User: The target is a bacterial ferritin/DPS domain-containing protein.

Target sequence: MENDGNFSDISKHQCLRDDNRESISPEQMLAELRADNRELTRCLRLTHVACEKHNDVATASSIENWIDETERRTWFLSETVRDL

Starting minibinder: SESEKELKELLKQFVELAEDIEDDADEAVEKVNKYMPGMSPEKREFILEAYKAAIEEVAEALKALAAMVDDDDLKKKAEKVVKKLEELVKKLS

A model of the two together, with the target as the first chain:
Amino acid sequence: MENDGNFSDISKHQCLRDDNRESISPEQMLAELRADNRELTRCLRLTHVACEKHNDVATASSIENWIDETERRTWFLSETVRDL
Amino acid sequence: SESEKELKELLKQFVELAEDIEDDADEAVEKVNKYMPGMSPEKREFILEAYKAAIEEVAEALKALAAMVDDDDLKKKAEKVVKKLEELVKKLS
Repeated sequence: MENDGNFSDISKHQCLRDDNRESISPEQMLAELRADNRELTRCLRLTHVACEKHNDVATASSIENWIDETERRTWFLSETVRDL
Repeated sequence: SESEKELKELLKQFVELAEDIEDDADEAVEKVNKYMPGMSPEKREFILEAYKAAIEEVAEALKALAAMVDDDDLKKKAEKVVKKLEELVKKLS
């Protein structure tokens, strides 16, 4: 319970207001998008486990597709950050 | 039950993720179009489309999880976030 509000100890909702870097760099935007996709993948995997326990085959199948898509986006974003 | 408790916690995690993605994407939309002159049009489009795809998947996952949970307050929270995400998708289109 105490850990739910501290996804990495970063309170991004408040930190965005304190972020003096209004001119966030392209590299930082890509890194934030990549981190969001990684977190989405993690949450989708947990949801998949829950759907399997509840025998919700249709939802589990959709989640498998979304996991694949998010992992591919994370990979592309990692290449994009390193390229140029 | 324990299983329902796990689903509720998971839905809360997704709501928090959706809020994070919404904030990041909202900032990205403004800055990609206005403040990043060194970015090629192709890279700009990729970033915007990547946010759009992630937002759509989060919205769909929220709907699916909300359908499994028997908690009206949590369902309402999820629906509010889904509406915000759908509006953000329109901004990215």

Expert: All structures and binding outcomes here are computed predictions, not measurements.

User: Binder D20 grazes target D36, A53 touches R73, and E57 meets W66 and pairs with R73 near the like-charged E69. What is the net effect of D20->E/A53->D/E57->L?

Expert: No net effect is predicted, so the start remains the reference. L57 reaches target L40 but gives up the salt bridge, while E20 sits near acidic D36. Gains and costs may cancel.

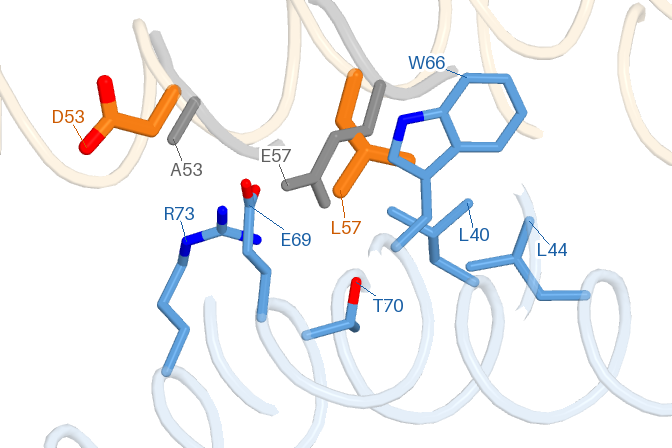
E57->L and A53->D near target L40, W66 and R73, with old side chains gray, new ones orange and target residues blue. The close-ups each come from a single predicted structure, whose polar contacts are dashed; only those that persist from model to model count as bonds in the text.

User: Binder L17 touches target E39, L40 and C43, K31 meets I24 and M29, and A54 grazes N37, L40 and R73. Is L17->I/K31->L/A54->M an improvement?

Expert: No, it is predicted to be roughly equal. M54 makes broader contact, including target L33 and L40, perhaps offset by I17 losing L40. L31 keeps the same partners.

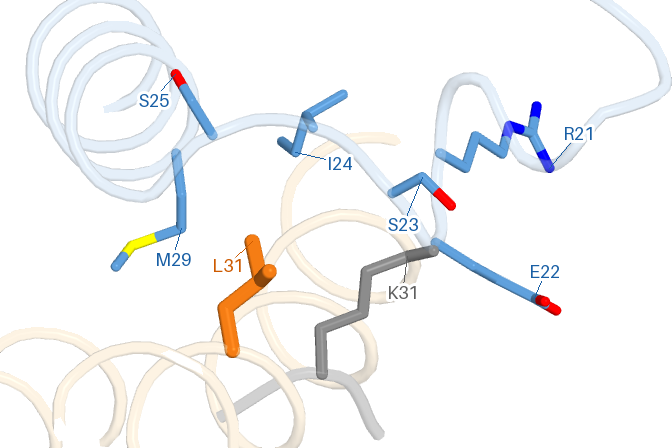
K31->L beside target I24 and M29.

User: Is E57->I neutral, given the glutamate's contact with target W66 and salt bridge to R73?

Expert: No, it is predicted to help, and becomes the reference. On the binder's second helix, I57 nestles against target L40, L44 and W66. This hydrophobic patch probably suits a branched hydrocarbon better than an acid close to E69.

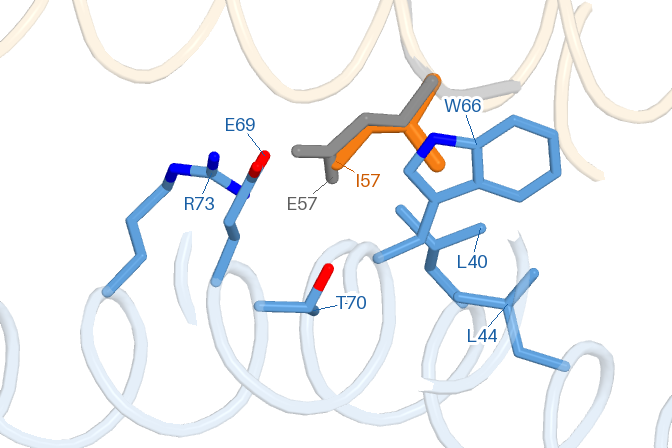
E57->I among target L40, L44, W66 and E69.

User: Binder E6 pairs with target K53, and K31 lies against I24 and M29. Is the effect of E6->D/K31->N positive, negative or null?

Expert: Positive for predicted affinity, so both changes carry forward. N31 keeps those contacts and hydrogen-bonds to the backbone of I24, in a target loop. That may outweigh D6 only grazing K53, though neither change is tested alone.

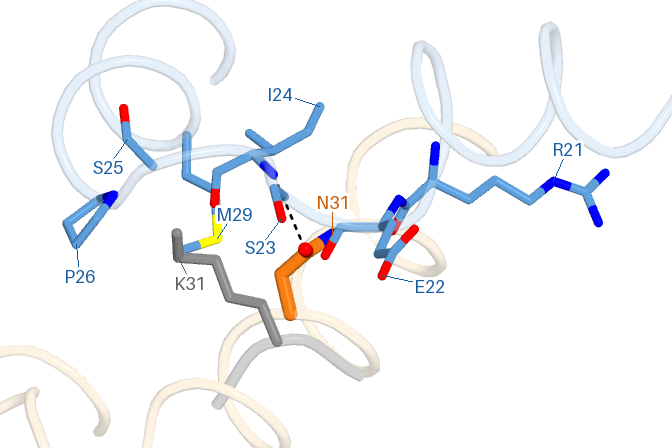
K31->N beside target I24 and M29.

User: Binder F46 rests on target F76 and L77, A54 grazes N37 and L40, and M68 touches C51. What does F46->V/A54->W/M68->Y do overall?

Expert: It brings a large predicted loss. W54 hydrogen-bonds to target D36's backbone and Y68 to D56, but V46 loses F76 and L77, and the binder shifts. Shrinking one side chain while enlarging others may spoil the fit.

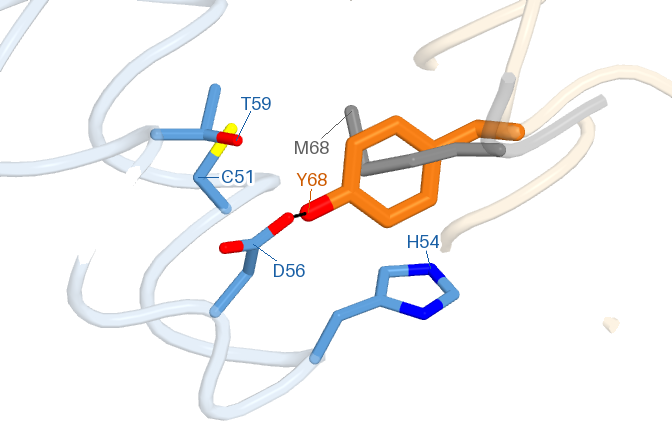
M68->Y near target C51, H54 and D56.

User: Binder E27 touches target I24 near acidic E32, and M68 meets C51. Does E27->D/M68->T improve on the reference?

Expert: No, the prediction is a big step backward. Neither shorter residue keeps a steady contact, and binder F14 and L65 lose target L40 and T47, respectively. Lost reach may be responsible.

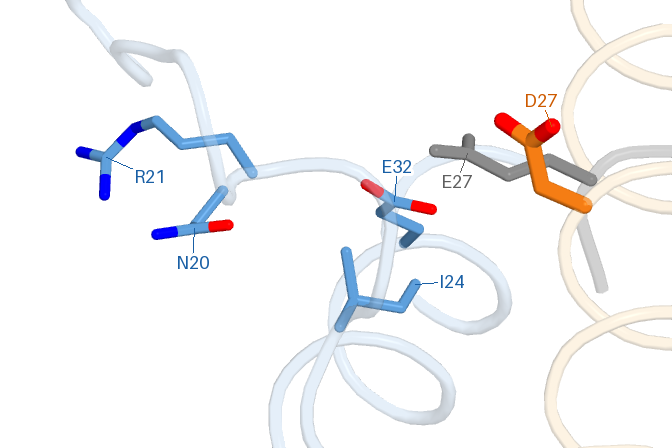
E27->D near target I24 and E32.

User: Binder N31 bonds to target I24's backbone, and Y51 rests on L33. Is N31->D/Y51->H neutral?

Expert: Yes, as modelled. D31 trades the backbone bond for a salt bridge with target R21, possibly an even exchange, while H51 still meets L33.

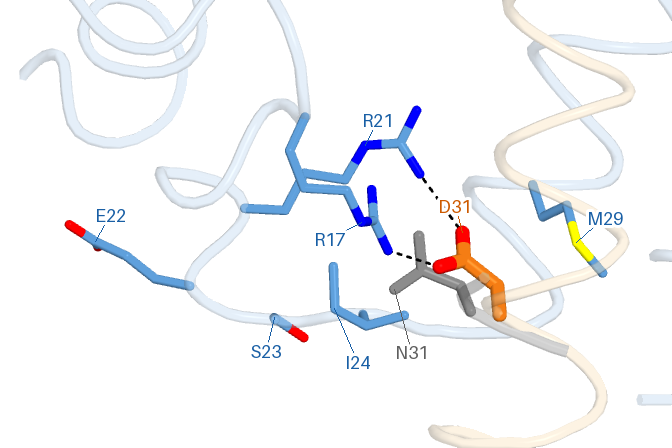
N31->D near target R21 and I24.

User: Binder S1 has no steady partner, I57 contacts target L40, L44 and W66, and A61 skims L44 and W66. Which way does S1->D/I57->L/A61->P move affinity?

Expert: Sharply downward in the prediction. L57 exchanges target L44 for E69 and T70, P61 meets L44 and W66, and binder N31 loses its backbone bond. Proline may distort the second helix, but its effect isn't isolated.

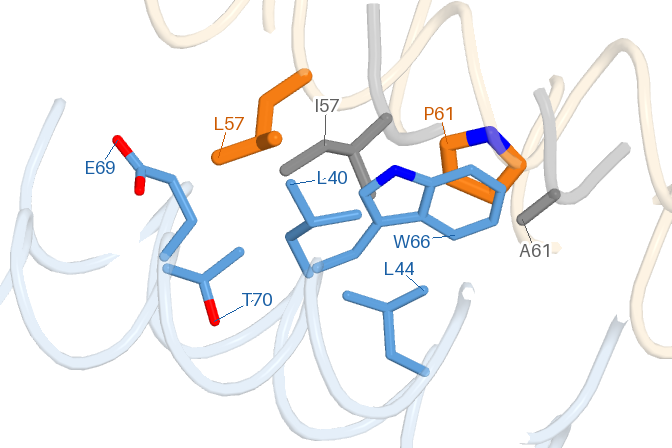
I57->L and A61->P near target L40, L44 and W66.

User: Binder E42 makes no lasting contact, A50 touches target L33 and R73, and E60 meets W66. What is the net result of E42->S/A50->S/E60->K?

Expert: Predicted binding is about the same. S50 and K60 keep those partners, suggesting tolerance for a small hydroxyl at 50 and either charge at 60.

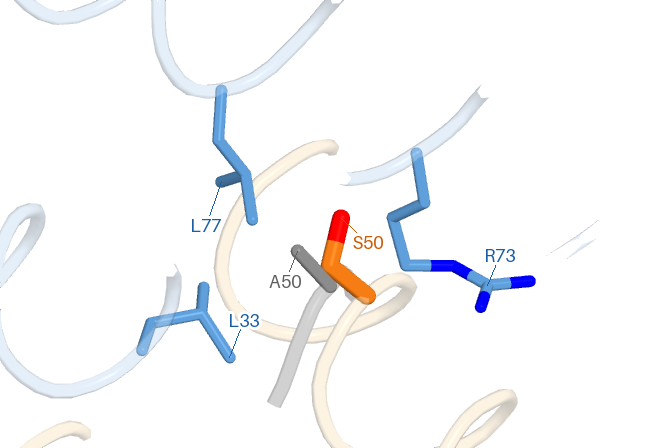
A50->S near target L33 and R73.

User: Binder S3 hydrogen-bonds to target H54, and K43 brushes L84. Is S3->K/K43->L an improvement?

Expert: Yes, a predicted improvement, and the new reference. L43 finds a hydrophobic partner in target L30. K3 lies against target H54, while binder E2 pairs with K53 and D6 hydrogen-bonds to H54. Either region could supply the gain.

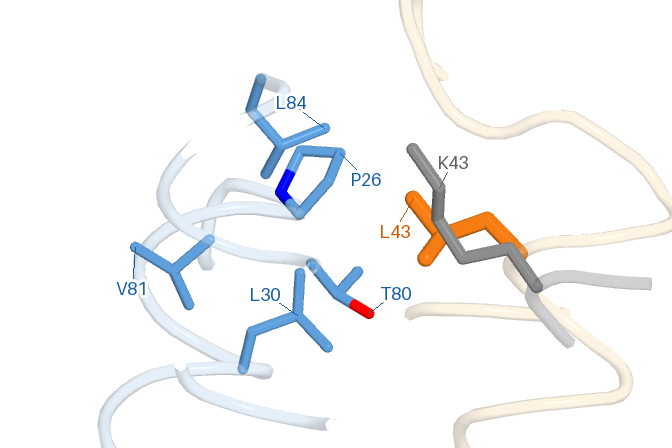
K43->L near target L30 and L84.

User: Binder Q13 only skims target R42, C43 and L46, as A61 does W66. Is Q13->W/A61->W neutral?

Expert: No, it is predicted to be very detrimental. W13 contacts target C43 and L46, and W61 reaches T47, T59, I63 and W66, yet binder F14 loses L44 and F46 loses L30. The bulky rings may prop the surfaces apart.

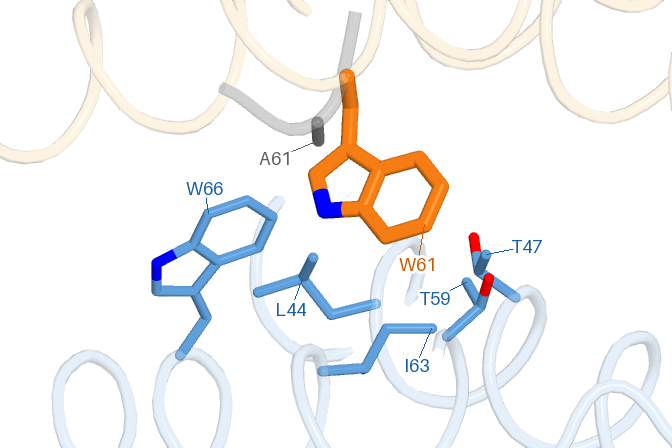
A61->W among target T47, T59, I63 and W66.

User: Binder L17 and I57 both touch target L40, with L17 also on C43 and I57 on L44 and W66. Is L17->D/I57->D positive, negative or null?

Expert: Strongly negative for computed affinity. Both aspartates lose target L40 and sit near acids, D17 by E39 and D57 by E69. A salt bridge from D57 to R73 apparently cannot repay the repulsion and lost hydrophobic contact.

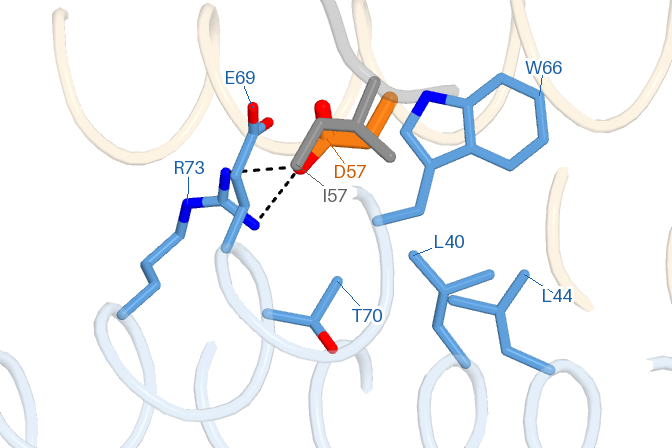
I57->D near target W66, E69 and R73.

User: Binder V58 also rests on target L40. What is the net effect of V58->W?

Expert: A large loss in predicted binding. W58 still meets target L40, but binder F14 loses L44, and the E2 and D6 links to K53 and H54 break. Tryptophan is probably too large here, disturbing even distant contacts.

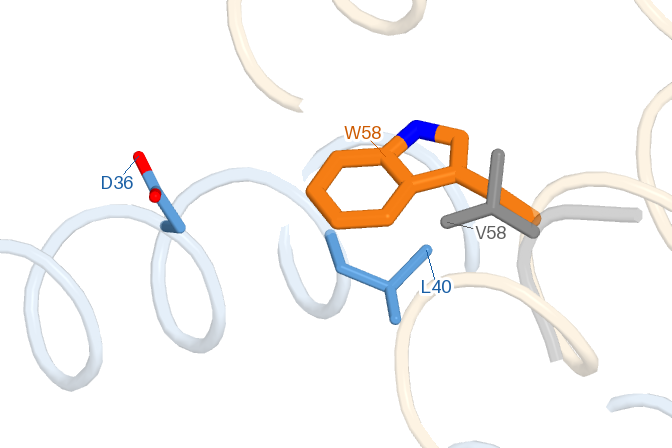
V58->W beside target D36 and L40.

User: Binder V32 touches target M29, Y35 has no steady partner, and M68 now grazes D56 and T59. Does V32->M/Y35->H/M68->K beat the reference?

Expert: Yes, it is predicted to, and replaces it. M32 keeps target M29, H35 meets S23, and K68 forms a salt bridge with D56 and a hydrogen bond with T59. Lysine's reach and charge plausibly suit that polar site, although the changes may share the credit.

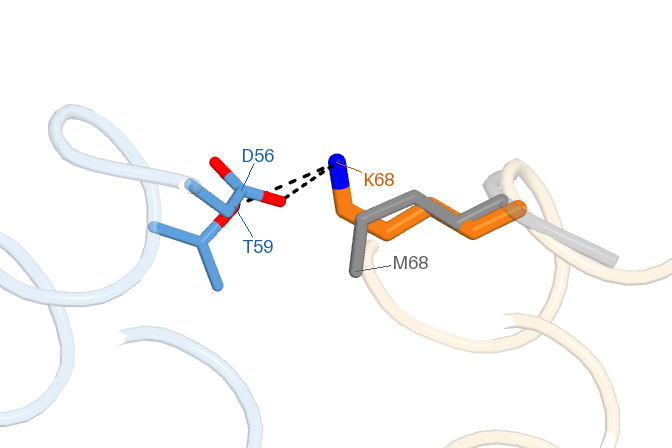
M68->K beside target D56 and T59.

User: Binder I47 contacts target L30, Y51 meets L33, and K68 holds D56 and T59. Is I47->T/Y51->W/K68->D neutral?

Expert: No, it is predicted to hurt. W51 adds target D36, but T47 trades L30 for M29, and D68 loses its partners. Reduced hydrophobic cover and charge reversal near D56 are both plausible causes.

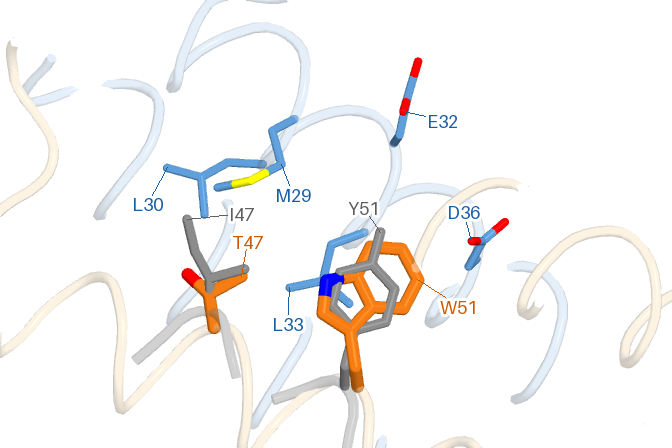
I47->T and Y51->W near target M29, L30, L33 and D36.

User: Binder E27 touches target I24, F46 spans L30, F76, L77 and T80, and A61 brushes W66. How does E27->Y/F46->L/A61->I affect affinity?

Expert: The predicted effect is null. Y27 keeps target I24, L46 retains only F76 and T80, and I61 engages I63 and W66, perhaps compensating.

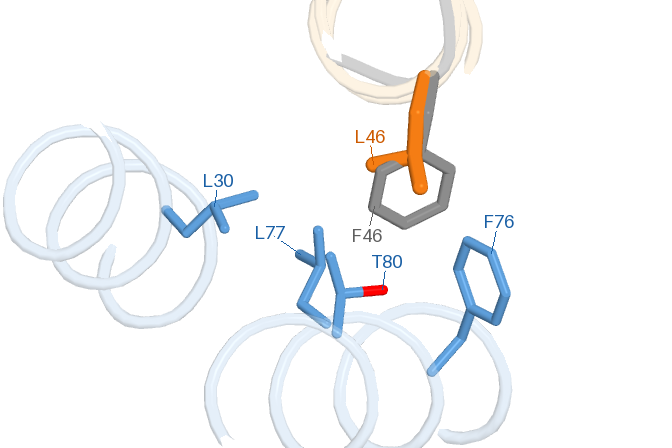
F46->L near target L30, F76, L77 and T80.

User: Binder K34 sits near the like-charged target R21, and F46 covers that same patch around F76. What is the net effect of K34->A/F46->M?

Expert: Essentially none is predicted. A34 has no steady contact, and M46 holds target F76 and T80. Relief from repulsion may balance the smaller footprint.

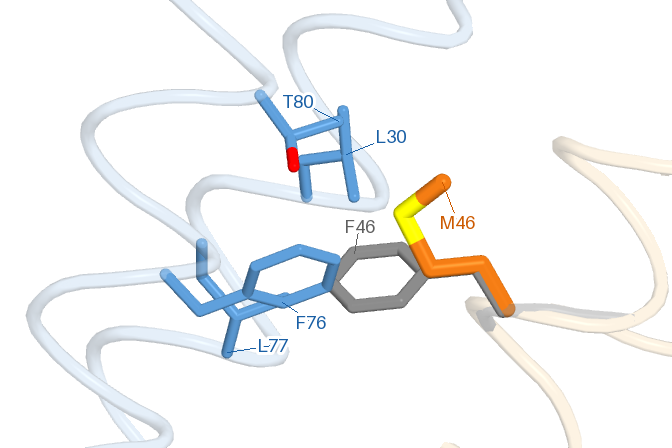
F46->M near target L30, F76, L77 and T80.

User: Which design is best overall, and what does this target want?

Expert: The best carries S3->K/E6->D/K31->N/V32->M/Y35->H/K43->L/E57->I/M68->K. It is predicted to bind far better than the start, with a confidently modelled interface.

Its sequence: SEKEKDLKELLKQFVELAEDIEDDADEAVENMNKHMPGMSPELREFILEAYKAAIEIVAEALKALAAKVDDDDLKKKAEKVVKKLEELVKKLS

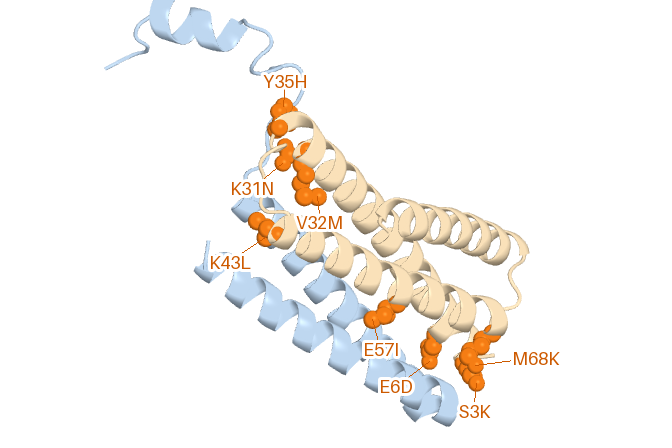
The final complex, with the target pale blue, the binder pale orange and side chains that differ from the start as orange spheres.

The predictions favor a hydrophobic center, with binder F14, L17, I57 and V58 covering the patch formed by target L40, C43, L44 and W66. Isoleucine at 57 is the only gain traced to a single change. Binder L43, F46 and I47 extend the nonpolar surface around target L30 and F76, with leucine or methionine apparently tolerated at 46.

At the edges, they favor matched polar partners: binder N31 for target I24's backbone, E2 and D6 for K53 and H54, and K68 for D56 and T59.

They disfavor tryptophan at binder position 58. With less certainty, because the changes come in groups, they also disfavor aspartate at 17 and 57, proline or tryptophan at 61, and short side chains at 46 and 68. Extra contacts from a bulky residue seem a poor trade when they displace existing ones.